Fitting a nanobody to a MarR family regulator

The target was a MarR family DNA-binding transcriptional regulator from Betaproteobacteria, with this sequence: MEKRTPPTLDQHLCFKLYSTSLKVTQLYKPILAPLNLTYPQYLVMVVLWQQEGLGIKGLAERLQQDSGSITPLVKRLEAEGYLVRDRDPNDERNRVLTLTDRGRKLRAEGLKVSEKIAEACAITAGDVERLAAGLDKLSSNLG

The binder was a nanobody that began as: QVQLQESGGGLVQAGGSLRLSCAASGNYLWLLSLGWYRQAPGKEREFVAAISYSGNTKYADSVKGRFTISRDNAKNTVYLQMNSLKPEDTAVYYCASSGGDYWGQGTQVTVSS

The site comprised a helical stretch of the target from S114 to C121, a loop from A122 to T124, and a second helical stretch from A125 to A132, with the target's Y28 nearby. Small and nonpolar side chains lay between the acidic E115, E119 and E129. All structures and binding effects here were computed, and none was measured. Numbering runs sequentially along each chain, without an antibody scheme.

The starting nanobody was the first baseline, and substitutions always refer to the binder. Its CDR1 residues 28 and 30 to 32 covered the nonpolar surface, CDR2 faced E115 and E119, and CDR3 reached A125, G126 and E129.

The first design combined L31T in CDR1 with S98W and G99A in CDR3, and ranked far worse. L31 had rested on the target's A118 and C121, while S98 and G99 only grazed the site. No reliable complex emerged, so lost nonpolar contact could not be told apart from crowding in CDR3.

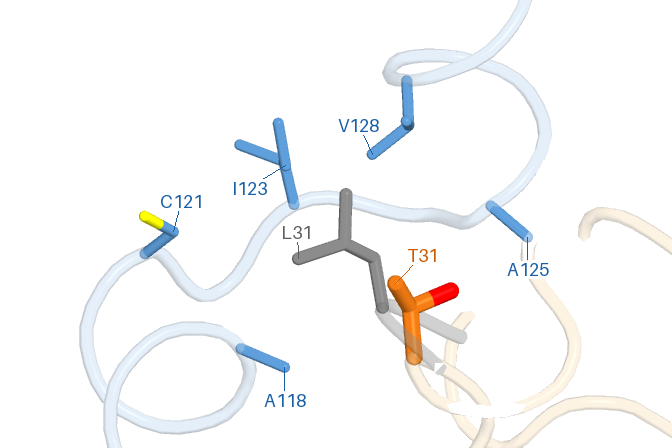
L31T is shown with target residues A118, C121 and V128, with the old side chain gray, the new one orange and the target blue. Only one of the repeated predictions is pictured each time, with dashes for its possible hydrogen bonds; the discussion ignores those that don't recur across predictions.

Y53K in CDR2 was predicted to diminish binding sharply. The tyrosine had lain across the target's S114, E115 and A118, and the lysine variant had no dependable placement. A positive charge near glutamates was evidently not enough in this setting.

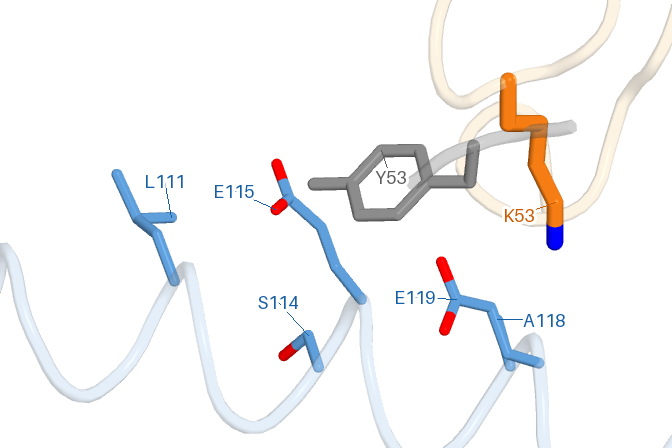
Y53K is shown near target residues S114, E115, A118 and E119.

Next door, S52I was expected to be a much weaker binder. The serine had just brushed the target's E119. The new binding geometry was unresolved, but a bulky hydrocarbon plausibly made a poor neighbour for a carboxylate.

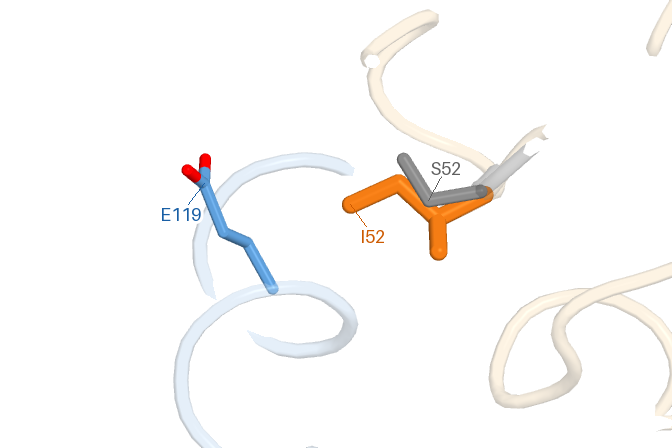
S52I is shown beside the target's E119.

S97T in CDR3 ranked better. Serine had hardly reached the target's A125, whereas threonine sat against it. The added methyl group probably filled a small gap while preserving the hydroxyl. This design became the baseline.

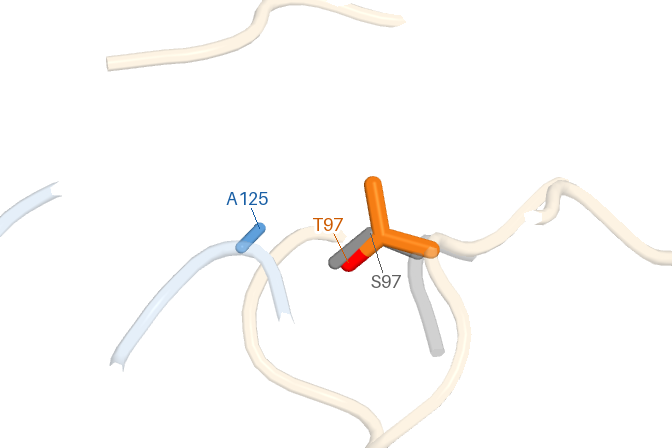
S97T is shown beside the target's A125.

Together, L32F, S98G and Y102W were far inferior by the score. F32 still touched the target's A125, and position 98 remained peripheral. W102 leaned on E129 but lacked the tyrosine's hydrogen bond to it and its contact with A125. Elsewhere, the binder's Q1 backbone gained a hydrogen bond to E129, while S52 lost one it had made to E119 in the baseline. Those losses may have mattered, but no substitution could be blamed individually.

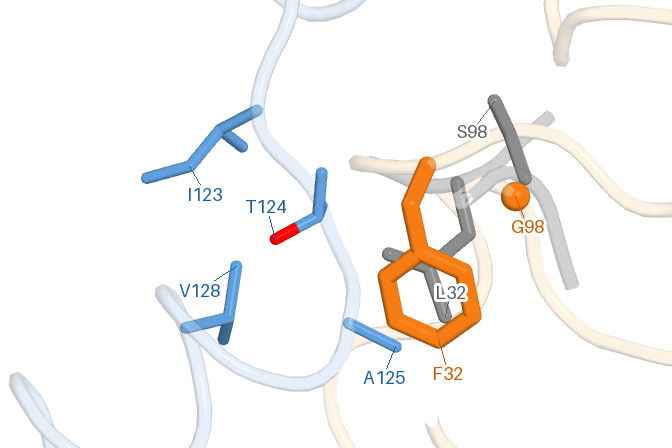
L32F and S98G are shown with target residues I123, T124, A125 and V128.

S54L in CDR2 was predicted to be very harmful. Serine had touched the target's E115 and hydrogen-bonded to E119. Leucine's side chain cannot make that bond, which may explain why the variant found no convincing position on the target.

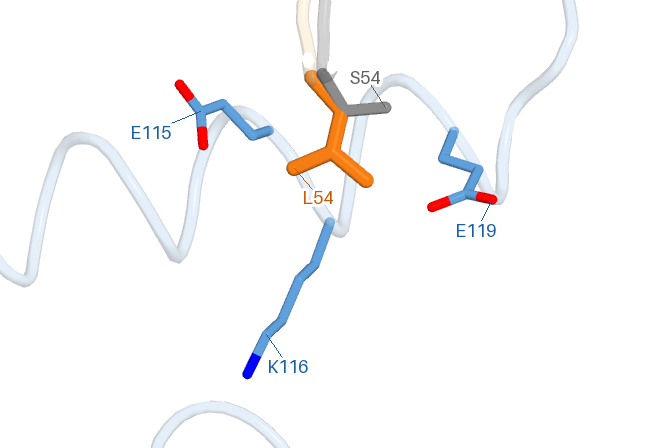
S54L is shown near target residues E115, K116 and E119.

The next design joined Y53K with S98L and Y102R, and was predicted to boost binding. K53 gave up the tyrosine's contact with the target's S114, kept E115 and A118, and hydrogen-bonded to E119 through its backbone. L98 reached A122, and R102 replaced a neutral hydrogen bond to E129 with a salt bridge.

The surroundings shifted too. The binder's V2 met A125 and made a backbone hydrogen bond to E129, and the S54 backbone bonded to E119. Meanwhile N56 lost its hydrogen bond to E119, and S54 and D101 stopped resting against E115 and G126, respectively. Since Y53K alone had ranked far worse, its effect apparently depended on its companions. All three substitutions entered the baseline.

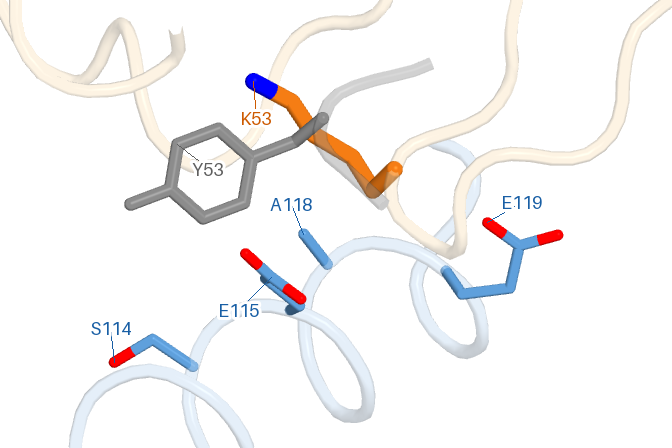
Y53K is shown with target residues S114, E115, A118 and E119.

A design carrying W30F, T97S and L98E ranked far below that baseline. W30 had covered the target's S114, I117 and A118, T97 had met A125, and L98 had met A122. No trustworthy complex was obtained. Shrinking the first two side chains and bringing a negative charge to an acidic site could each have contributed.

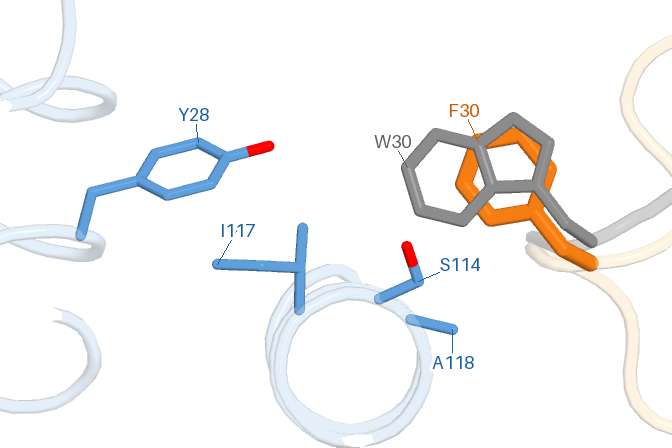
W30F is shown with the target's Y28, S114, I117 and A118.

Y28T in the binder's CDR1 was expected to weaken binding greatly. The ring had lain on the target's V128 and A132. Threonine was probably too short to span that nonpolar patch, although the variant could not be placed reliably.

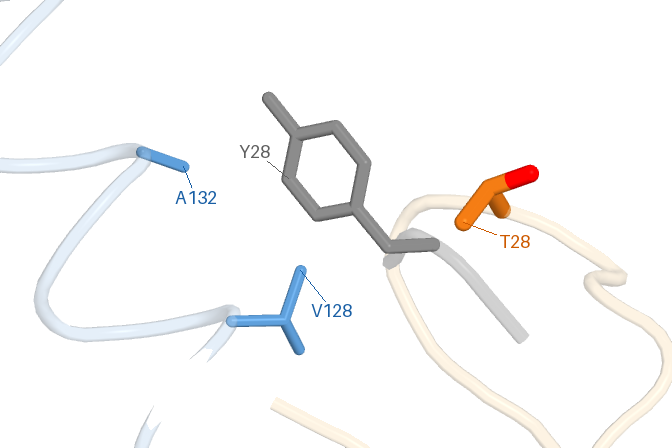
Y28T, laid onto the earlier design's pose, is shown with target residues V128 and A132.

L98F was superior by the score. Phenylalanine kept leucine's contact with the target's A122 and added T124, suggesting that a broad ring covered the loop more fully. It was carried into the baseline.

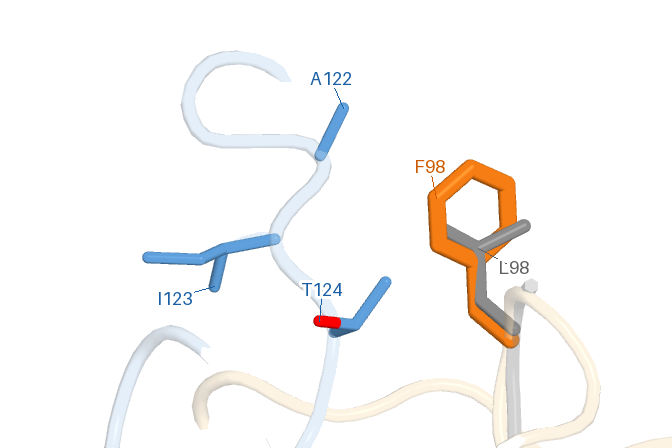
L98F is shown with target residues A122, I123 and T124.

For D101F in CDR3, the prediction was a far weaker binder. Aspartate had hydrogen-bonded to the target's T124 and to the backbone of G126. A carboxylate suits the start of a helix, where backbone NH groups lack partners, and a phenyl ring cannot fill that role. This was a likely cause, though the new arrangement remained uncertain.

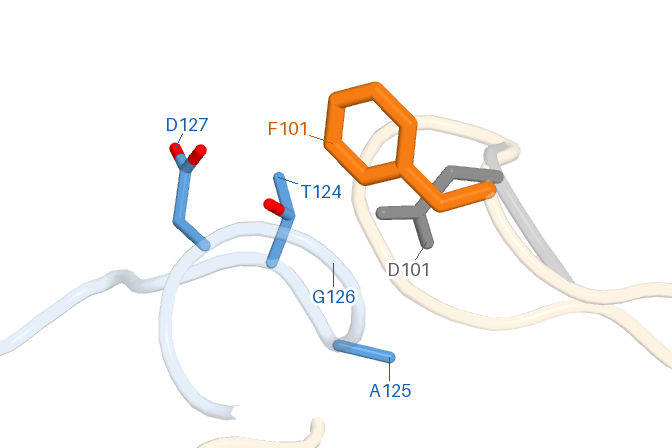
D101F, laid onto the earlier design's pose, is shown with target residues T124, A125, G126 and D127.

K53Y restored the original tyrosine and ranked much worse. Lysine had been touching the target's A118, whereas tyrosine lay on S114 and E115. The S54 backbone lost its hydrogen bond to E119, and framework residue N73 lost one to E115. Lysine thus mattered in this background, perhaps by allowing those neighbouring bonds, even though the earlier background had favored tyrosine.

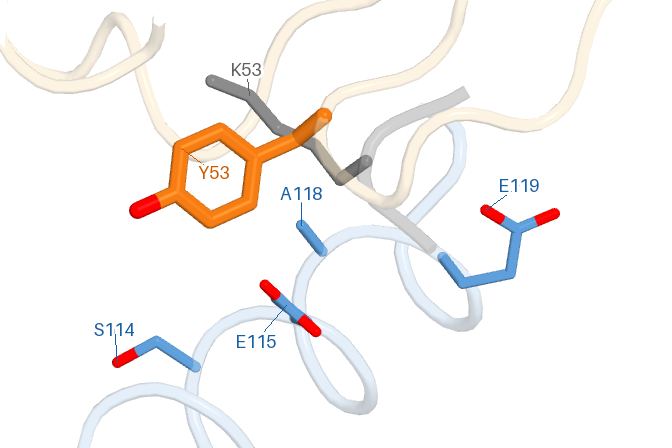
K53Y is shown near target residues S114, E115, A118 and E119.

The combination of Y28I, L31K and D101I was predicted to be severely harmful. The binder's Y28 had covered the target's V128 and A132, L31 had nestled against A118, C121 and V128, and D101 had bonded to T124 and G126. No credible complex remained to inspect. Losing the ring, putting a charge on nonpolar surface and removing hydrogen bonds were all possible causes.

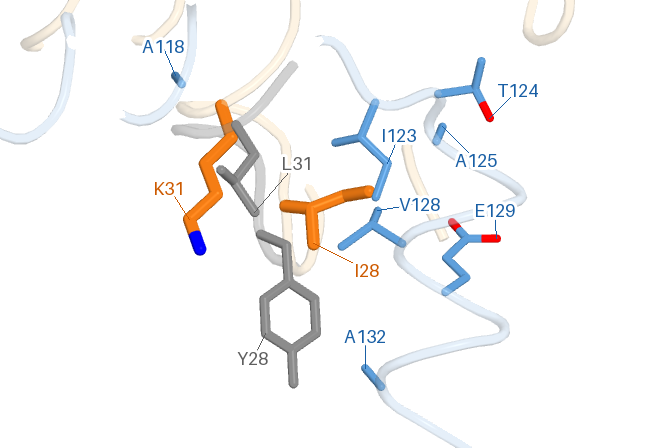
L31K and Y28I, laid onto the earlier design's pose, are shown with target residues A118, V128 and A132.

G99N in CDR3 was markedly inferior by the score. Asparagine pressed on the target's T124, which glycine had only skimmed, and D101 gained contact with A125 and a hydrogen bond to its backbone. These gains did not explain the result. The loop may have needed glycine's backbone freedom.

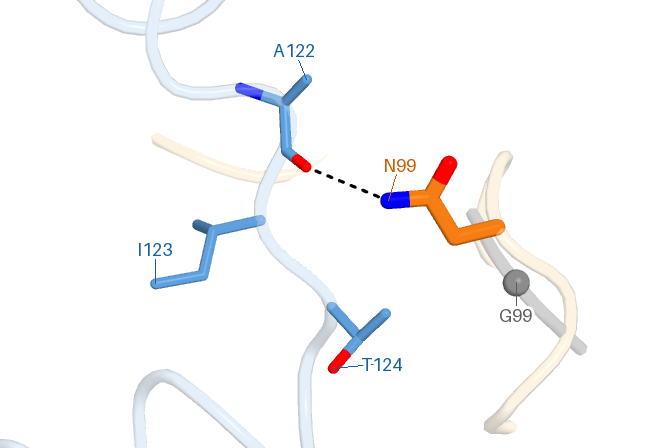
G99N is shown with target residues A122, I123 and T124.

W30F on its own was predicted to diminish binding substantially. Tryptophan had spread over the target's S114, I117 and A118, but phenylalanine lost I117 and scarcely reached the other two. The smaller ring apparently left this surface poorly covered.

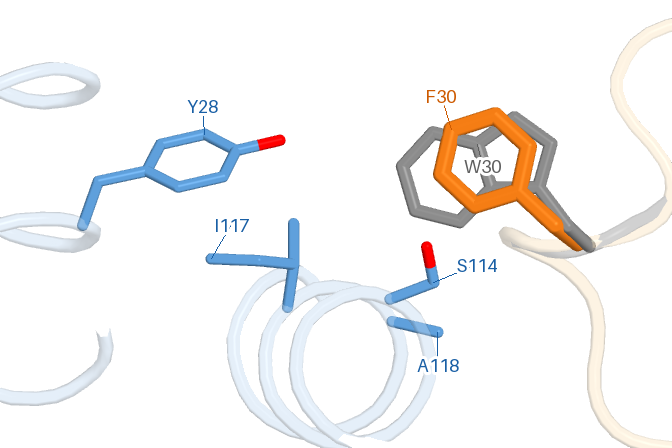
W30F is shown with the target's Y28, S114, I117 and A118.

The best design overall was the one produced by L98F. It carried Y53K, S97T, S98F and Y102R relative to the start and ranked far above it, with moderate confidence in its predicted interface. Its sequence was: QVQLQESGGGLVQAGGSLRLSCAASGNYLWLLSLGWYRQAPGKEREFVAAISKSGNTKYADSVKGRFTISRDNAKNTVYLQMNSLKPEDTAVYYCATFGGDRWGQGTQVTVSS

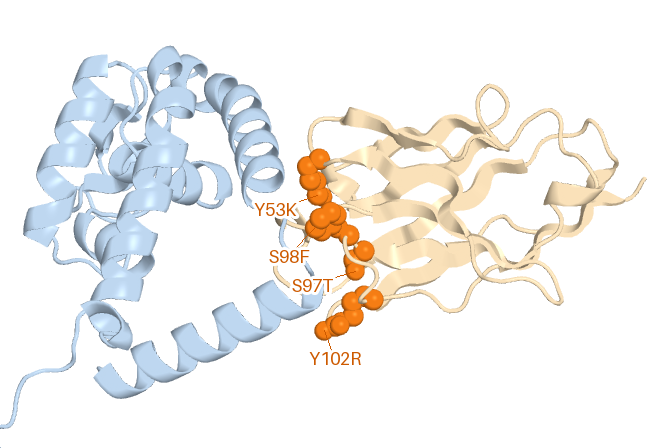
The whole final complex is shown with the target pale blue, the binder pale orange and the side chains that differ from the start as orange spheres.

Against this target, the predictions favored a nonpolar centre with polar partners at its edges. In CDR1, that meant large rings at the binder's Y28, over V128 and A132, and at W30, over S114, I117 and A118. L31 and L32 lay between them, though neither was changed alone. In CDR3, the preference was for threonine at 97 against A125, phenylalanine at 98 against A122 and T124, glycine at 99, and aspartate at 101 bonding to T124 and G126.

At the acidic edges, the favored design had small hydroxyls at binder positions 52 and 54 for the target's E119, framework R71 and N73 for E115, and R102 for E129, although that arginine's contribution was never isolated. Lysine at 53 was preferred only once positions 98 and 102 had changed. The predictions argued against shrinking the CDR1 rings, replacing S52, S54 or D101 with bulky hydrocarbon side chains, and enlarging G99, even when doing so added contacts.